# Mutating a helical minibinder against an actinomycete cell surface protein

The starting design was a 74-residue minibinder that laid its second and third helices across the loops and strands of a cell surface protein from Actinomycetes.

Target sequence, possibly a single domain: MAITPNGTRAYVTNIGDNTVSVIDTATNTVIGAPIPVGGAPIGVAITPNGTRAYVTNNGDNTVSVIDTATNTVIGAPIPVGATPQGVAITPNGTRAYVTNAGDNTVSVIDTATDTIVDATIAVGNFPNAVAITPDGTRAYVTNRFNDTVSVIAIDQCLGSLCIDFGSLTGSGSGAGSTFS

Starting binder: SGLSDEELEKKANEYLAKGFKEMEKIRKETGEPVTIDRIYYYASKRLRKELENNPELYREIKRKLVLKFYEEQQ

Predicted starting complex, target first:
């Protein structure tokens, strides 16, 4: 479940029906018909500007993108790794981080193009949750089988040039440190 | 795929049983606990390998596996 930044809507995954329901938070009522997505949807995250929702289709190994103004899916499902569960969006809205529990990786989506950027990031075993710091510099991934947390340093990019702040503060983009 | 919902459910249960057998073996060898999420992981991994050349059937059975995993977590 995710709530829009203005607090007016909740997007709720219906795993058994392969849909997302939209709830009006003022009335606690469902808005319209359920939104068809991919198989067995689990995670949902909403862009900071509230315009798009990213839904992990655990059963299909894809991500669906919902336009929150129309409550319809935009474009084709985005292929990710196996068994995607968690999704989190950077505070500047430019990247979505998706945990692939079946592959022990994280996929990174460019939200402007809805395509995978760079190689997948190796983490621990069965990554199920991801959260991003408010300053957008790190992602934290829980590895359910190891009882550990992986830390991913998020590089800051200026156009096609990426500045590797990881050399100044630790790891850059890619596999970060892991602790228990 | 041409399989009925009942046939897909039966296939999903077969893969869960294979996942359970794999976890029992791993427990005996390593001491790693047998848990629902680990059974699901090995069931899904085996399903993906066995159906790598039949992605539609893989997806249909995978959807049933995910529902069973989340039902067991409730």
């Amino acid at each position: 479940m995710a709530i829009t930044p203005n607090g007016t809507r909740a997007y709720v995954t219906n795993i058994g029906d392969n849909t997302v329901s939209v709830i009006d938070t003022a009335t606690n009522t469902v808005i319209g018909a359920p939104i068809p997505v991919g198989g067995a949807p689990i995670g949902v995250a909403i862009t900071p500007n509230g315009t798009r929702a990213y839904v992990t289709n655990n059963g299909d190994n894809t991500v669906s993108v919902i336009d929150t103004a129309t409550n319809t899916v935009i474009g084709a499902p985005i292929p990710v790794g196996a068994t995607p569960q968690g999704v989190a969006i950077t505070p500047n809205g430019t990247r979505a981080y998706v945990t692939n529990a079946g592959d022990n990786t994280v996929s990174v989506i460019d939200t402007a193009t809805d395509t995978i950027v760079d190689a997948t990031i190796a983490v621990g075993n069965f990554p199920n949750a991801v959260a991003i710091t408010p300053d957008g510099t790190r992602a934290y991934v829980t590895n359910r089988f190891n009882d550990t947390v992986s830390v991913i340093a998020i590089d800051q990019c200026l156009g096609s040039l990426c500045i590797d702040f990881g050399s100044l503060t630790g790891s850059g983009s890619g596999a970060g440190s892991t602790f228990s | 795929s041409g399989l009925s919902d009942e046939e897909l459910e039966k296939k999903a249960n077969e893969y869960l049983a294979k996942g359970f057998k794999e976890m029992e073996k791993i427990r005996k060898e390593t001491g790693e606990p047998v848990t629902i999420d680990r059974i699901y992981y090995y069931a899904s991994k085996r399903l993906r390998k066995e159906l790598e050349n039949n992605p539609e059937l893989y997806r249909e059975i995978k959807r049933k596996l995910v529902l069973k995993f989340y039902e067991e977590q409730q």

Helix 2 set Tyr40 and Tyr41 against the target's Phe126, flanked by salt bridges from Asp37 to target Arg144 and from Arg48 to target Asp103. On helix 3, Arg59 and Arg63 paired with the target's Asp60, while Val66, Leu67 and Tyr70 gathered around its Ile15.

Each variant was compared with its parent, the best design up to that point. All structures and binding effects were computed rather than measured, and may be mistaken.

## 1. Asp37→Val

Asp37→Val brought a decline in predicted affinity from the parent. The helix 2 aspartate had formed a salt bridge with target Arg144 and rested against target Phe145. The variant could not be placed reliably on the target, but valine has no charge, so loss of the ion pair was a plausible cause.

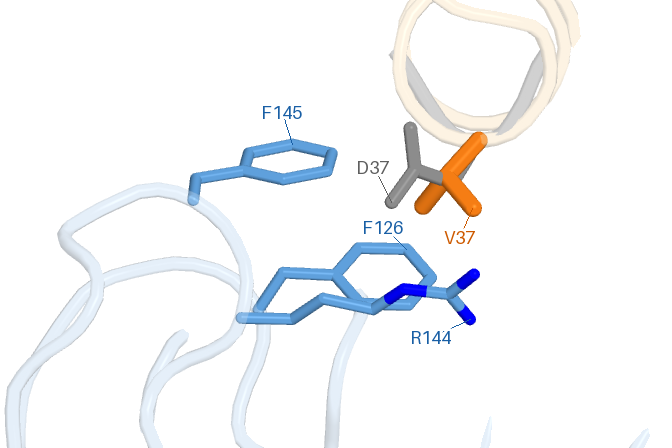
Asp37→Val is laid onto the parent's pose, with the old side chain gray, the new one orange, and target Phe126, Arg144 and Phe145 blue. In every panel, a dashed line is a polar contact in that particular model; some don't hold up in repeat predictions, and the text doesn't count them.

## 2. Asp37→Thr

The Asp37→Thr variant's predicted affinity decreased, and its position on the target was uncertain. Threonine resembles valine in shape but adds a hydroxyl. Its result suggested that polarity alone could not replace the negative charge facing target Arg144, although both replacements also branch at the β-carbon, which helices tend to disfavor.

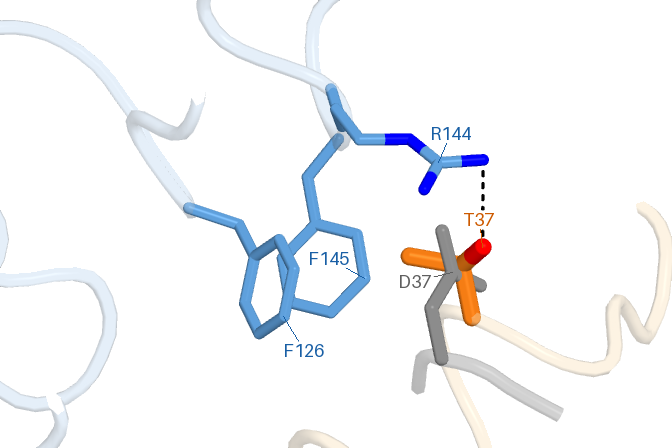
Asp37→Thr is shown with target Phe126, Arg144 and Phe145.

## 3. Lys62→Gln

With Lys62→Gln, the modelled interface bound about as well as before. Glutamine kept this helix 3 position against target Gly59 but lacked lysine's hydrogen bond to target Thr83. Binder Tyr40 also lost contact with that threonine, while binder Arg48 gained a hydrogen bond to the backbone of target Gly102. These changes may have offset one another, and the parent was retained.

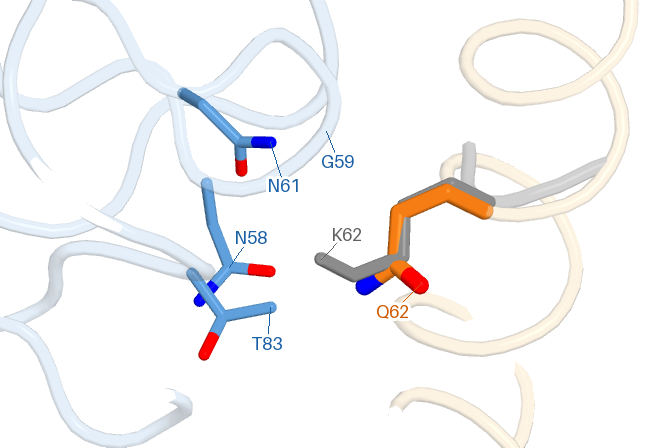
Lys62→Gln appears among target Asn58, Gly59, Asn61 and Thr83.

## 4. Val66→Ile/Leu67→Val

The Val66→Ile/Leu67→Val variant was predicted to be a weaker binder than the parent. Both original helix 3 residues had touched target Ile15, and Val66 also met target Ala40 and Asn58. No dependable arrangement emerged for the variant. Enlarging one side chain and shortening its neighbor may have spoiled the fit despite preserving hydrophobicity, but their effects could not be separated.

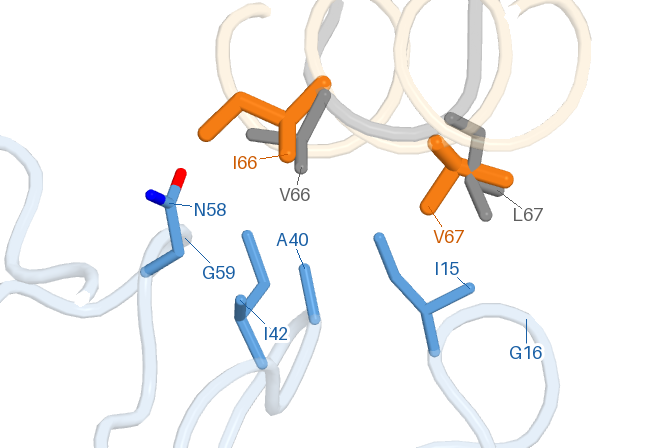
Val66→Ile/Leu67→Val is shown with target residues including Ile15, Ala40, Ile42 and Asn58.

## 5. Arg59→Ser

Arg59→Ser was a loss for predicted binding. On helix 3, the arginine had lain against target Asp60 and formed a salt bridge with it. Serine is short and neutral, so it probably could supply neither interaction, though the modelled complex was too uncertain to show this.

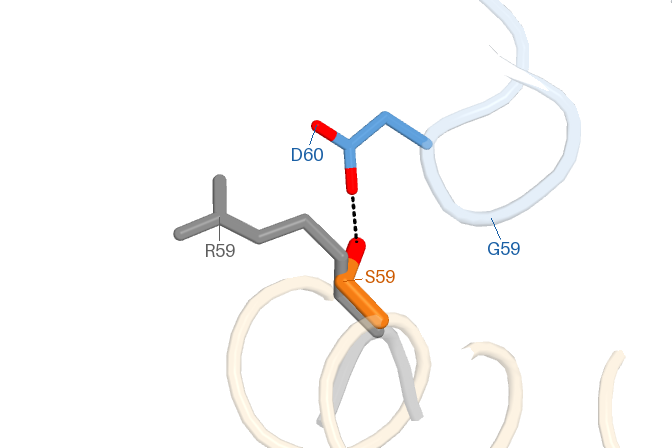
Arg59→Ser is drawn beside target Gly59 and Asp60.

## 6. Tyr40→Phe/Val66→Phe

For Tyr40→Phe/Val66→Phe, computed affinity fell below the parent's. Binder Tyr40 had hydrogen-bonded to target Asn58 and leaned on target Thr83 and Phe126, while Val66 met the same asparagine from helix 3. The mutations removed a hydroxyl at one site and added a bulky ring at the other. Either could have been responsible, and the variant had no trustworthy placement to inspect.

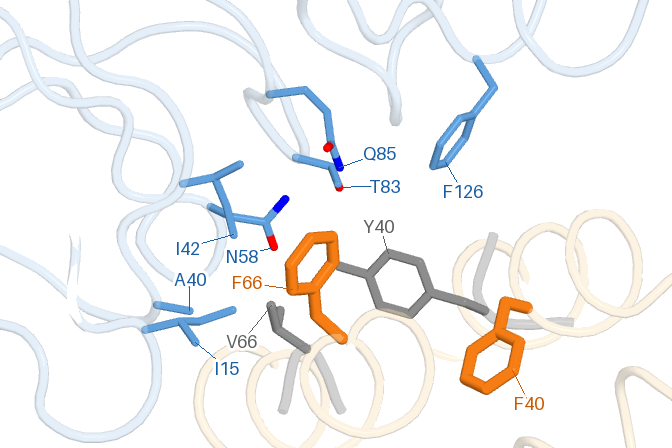
Tyr40→Phe/Val66→Phe appears with target residues including Ile15, Ala40, Asn58, Thr83 and Phe126.

## 7. Arg38→Trp

The Arg38→Trp variant's expected affinity dropped. This helix 2 arginine had both rested on target Phe145 and hydrogen-bonded to its backbone. Tryptophan can pair well with an aromatic ring, but no convincing bound arrangement was found. Its rigid indole may have been unable to reach the backbone as flexible arginine did.

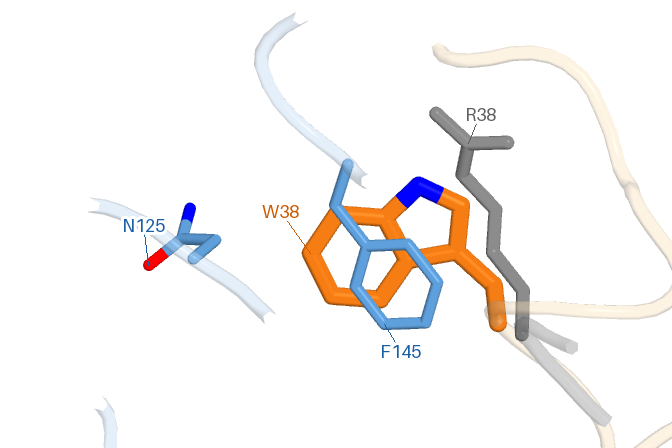
Arg38→Trp is shown with target Asn125 and Phe145.

## 8. Arg63→Lys

With Arg63→Lys, the interface was predicted to bind worse. From helix 3, arginine had stretched over target Gly39 and Gly59 and paired with target Asp60. Lysine's contacts could not be established. Because the charge was preserved, the result hinted that arginine's reach or flat guanidinium group mattered on this glycine-rich surface.

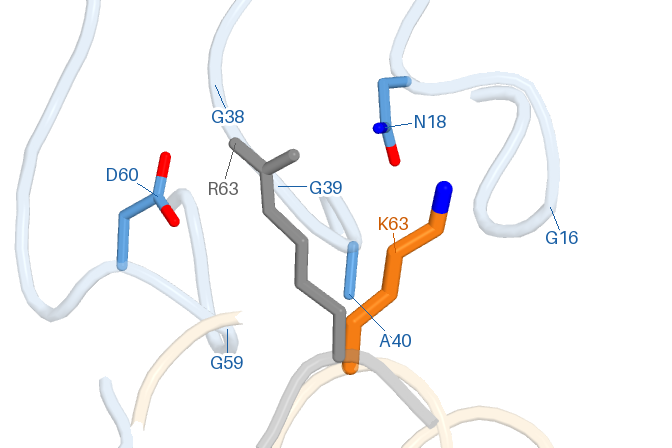
Arg63→Lys is drawn with target residues including Gly39, Gly59 and Asp60.

## 9. Val66→Tyr

The Val66→Tyr variant was modelled as a weaker binder than the parent, with no well-defined position on the target. Valine had fitted against target Ile15, Ala40 and Asn58. That space was probably too tight for an aromatic ring, a reading also consistent with the earlier pair containing Val66→Phe.

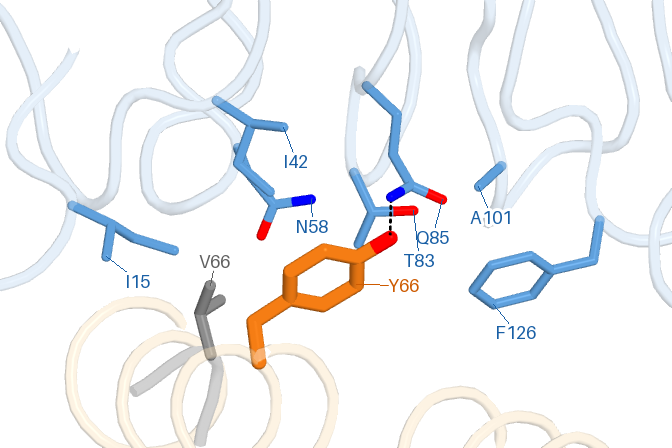
Val66→Tyr appears with target residues including Ile15, Ile42, Asn58 and Gln85.

## 10. Arg63→Tyr

Arg63→Tyr came at a cost to predicted binding. Tyrosine offers a flat face that might cover target Gly39 and Gly59, but no positive charge for target Asp60. Where it would sit remained unresolved. Together with the lysine variant, this suggested that the site favored arginine's combination of shape and charge.

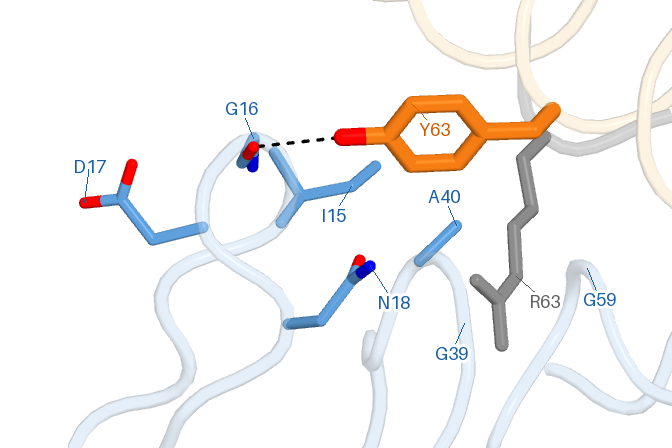
Arg63→Tyr is shown with target residues including Ile15, Asn18, Gly39 and Gly59.

## 11. Asp37→Trp/Arg63→Thr

Asp37→Trp/Arg63→Thr lowered computed affinity relative to the parent. It removed the charged partners of target Arg144 and Asp60, one from each contacting helix, and yielded no reliable complex. The decline agreed with earlier mutations at both positions, though neither change could be assigned its share.

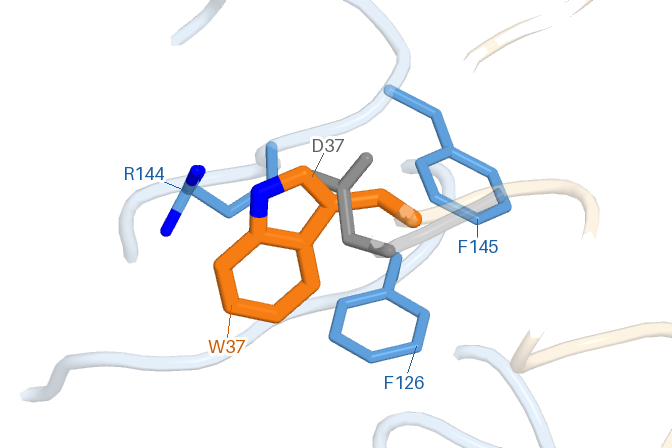
Asp37→Trp, one mutation of the pair, is drawn with target Phe126, Arg144 and Phe145.

## 12. Arg27→Ala/Glu72→Leu

The Arg27→Ala/Glu72→Leu variant's predicted affinity increased, and it became the parent. Neither position 27 in helix 1 nor position 72 in helix 3 touched the target consistently, before or after, so the contacts did not explain the gain. Alanine and leucine both favor helices and might have steadied the binder's fold, but neither mutation was tried alone.

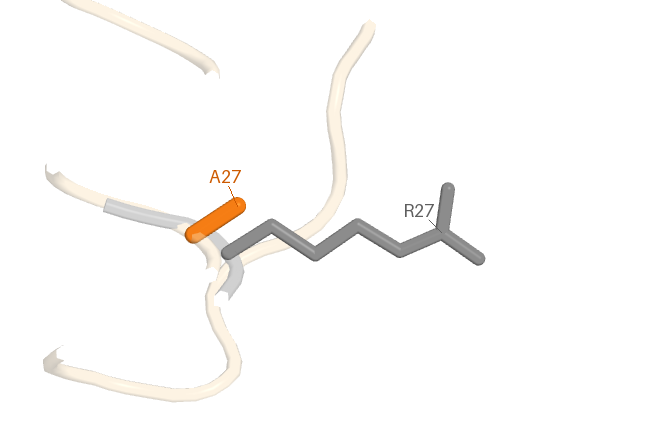
Arg27→Ala is shown with no target residue near enough to draw.

## 13. Phe69→Tyr

With Phe69→Tyr, the modelled interface bound better, and the mutation was carried forward. The helix 3 phenylalanine had made no lasting target contact, whereas tyrosine just grazed target Phe126 and Arg144. The added hydroxyl may have suited this partly polar edge, although such light contact offered only a tentative explanation.

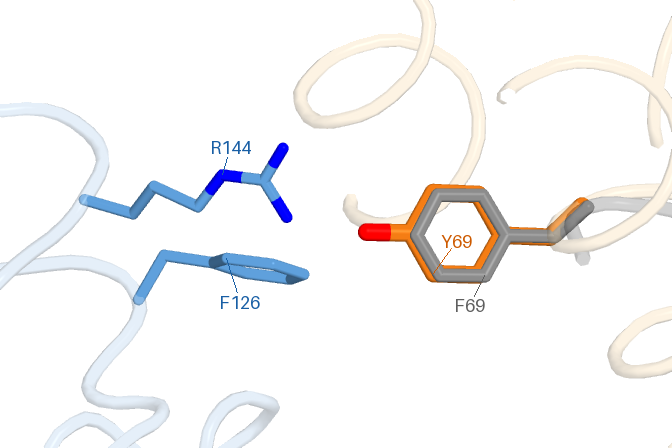
Phe69→Tyr appears beside target Phe126 and Arg144.

## 14. Ser44→Glu

The Ser44→Glu variant was predicted to be a far stronger binder than the parent, which it replaced. The helix 2 serine had had no regular partner on the target, and glutamate only brushed target Ala82, Thr83 and Gly102.

The clearer changes lay elsewhere. Binder Arg48 gained a hydrogen bond to the backbone of target Gly102, and binder Lys62 gained hydrogen bonds to target Asn61 and the backbone of target Asn58. One possible reading is that the new negative charge helped position these two flexible, positive side chains, so that the mutation acted largely through its neighbors.

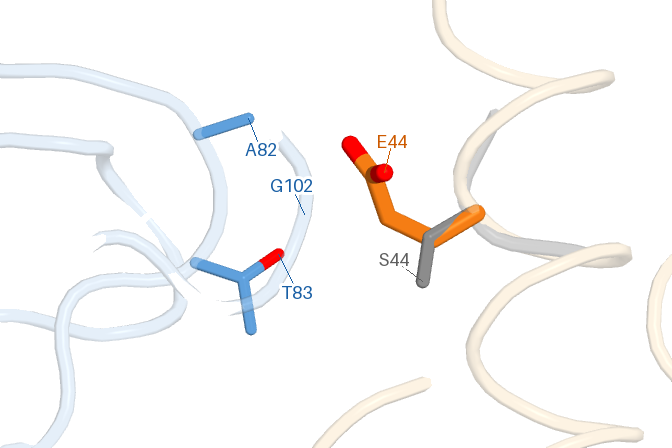
Ser44→Glu is shown with target Ala82, Thr83 and Gly102.

## 15. Arg38→Lys/Lys62→Asn

Arg38→Lys/Lys62→Asn was a loss for computed binding. Binder Lys38 still lay on target Phe145 but lacked arginine's hydrogen bond to its backbone. Binder Asn62 bonded to the backbone of target Gly59, in place of lysine's bonds to target Asn58, Asn61 and Thr83. Although binder Glu44 now settled against that threonine, the shorter side chains apparently gave up more than was gained. Their individual costs remained unknown.

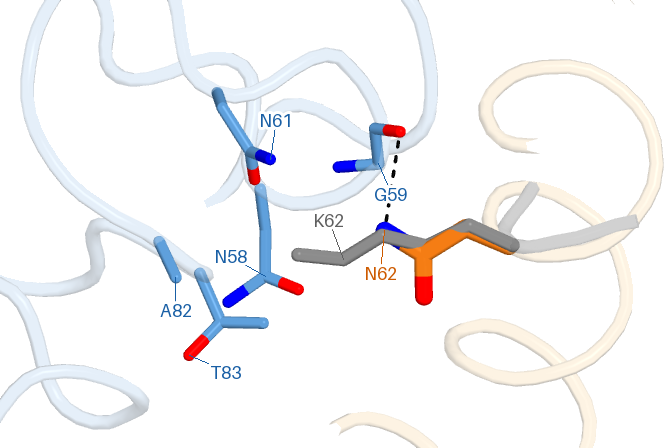
Lys62→Asn, one mutation of the pair, appears with target Asn58, Gly59, Asn61, Ala82 and Thr83.

## 16. Val66→Ile

Val66→Ile produced a decline in predicted affinity. Isoleucine touched target Ala40 and Asn58, just as valine did in this parent. However, binder Tyr40 lost its hydrogen bond to target Asn58 and its contact with target Phe126. The extra carbon may have crowded the tyrosine aside, which would fit the declines in every variant that enlarged position 66.

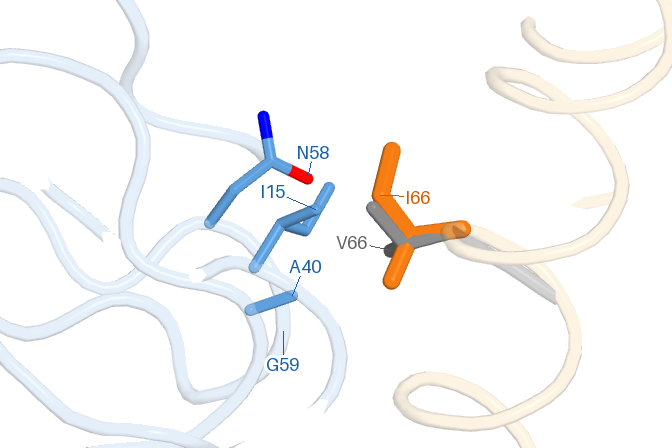
Val66→Ile is drawn with target Ile15, Ala40, Asn58 and Gly59.

## 17. Arg59→Tyr/Arg63→Lys

The Arg59→Tyr/Arg63→Lys variant's predicted affinity decreased sharply. In this parent, Arg59 touched target Asp60 without a salt bridge, and tyrosine kept that contact while adding target Asn61. Binder Lys63 preserved the salt bridge to target Asp60 and contact with target Gly59, but no longer covered target Gly39. Arg63→Lys had already been unfavorable alone in the starting design, yet these modest contact changes did not account for so large a drop.

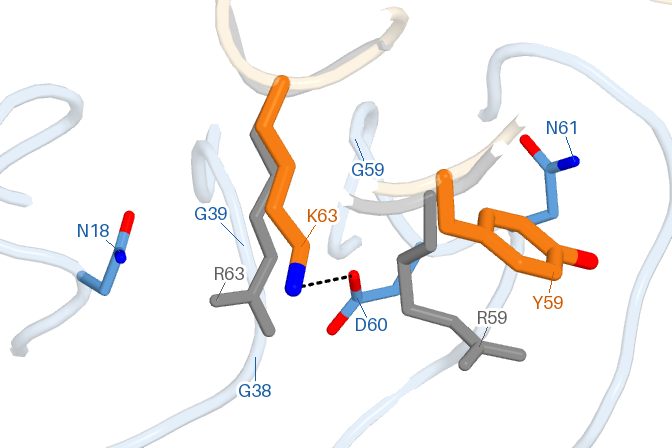
Arg59→Tyr/Arg63→Lys is shown with target residues including Gly39, Gly59, Asp60 and Asn61.

## The final design and what the target wants

The best design was variant 14, which carried Arg27→Ala/Ser44→Glu/Phe69→Tyr/Glu72→Leu. It was predicted to bind far better than the starting design, and its interface was modelled with confidence.

Final binder: SGLSDEELEKKANEYLAKGFKEMEKIAKETGEPVTIDRIYYYAEKRLRKELENNPELYREIKRKLVLKYYELQQ

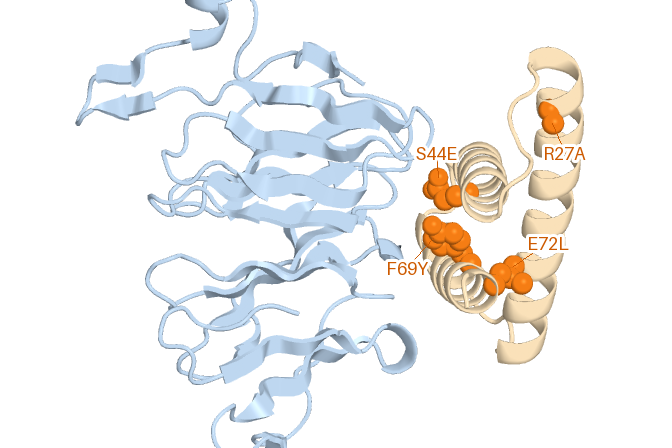
The whole final complex is shown with the target pale blue, the binder pale orange, and side chains that differ from the start as orange spheres.

On helix 2, the predictions favored aspartate at 37 to pair with target Arg144, and arginine at 38 to reach the backbone of target Phe145. Binder Tyr40 and Tyr41 covered target Phe126, with Tyr40 also bonding to target Asn58, while binder Arg48 engaged target Gly102 and Asp103. Glutamate at 44 gave the largest predicted gain, perhaps by organizing nearby hydrogen bonds.

On helix 3, they favored arginines at 59 and 63 around target Asp60 and a compact valine at 66. Lysine at 62 linked target Asn58, Asn61 and Thr83, though glutamine had been tolerated before Glu44 was introduced. Binder Tyr58 bonded to target Asn61, Leu67 and Tyr70 covered target Ile15, and Tyr70 also reached target Ile42 and Gln85, but none of these was mutated alone. Tyrosine at 69 was preferred at the rim, as was the Ala27 and Leu72 pair away from the interface.

The predictions argued against removing the charges at binder positions 37, 38, 59 or 63, treating lysine as interchangeable with arginine at 63, or adding bulk at 66. They favored keeping the established contacts and adjusting the residues around them.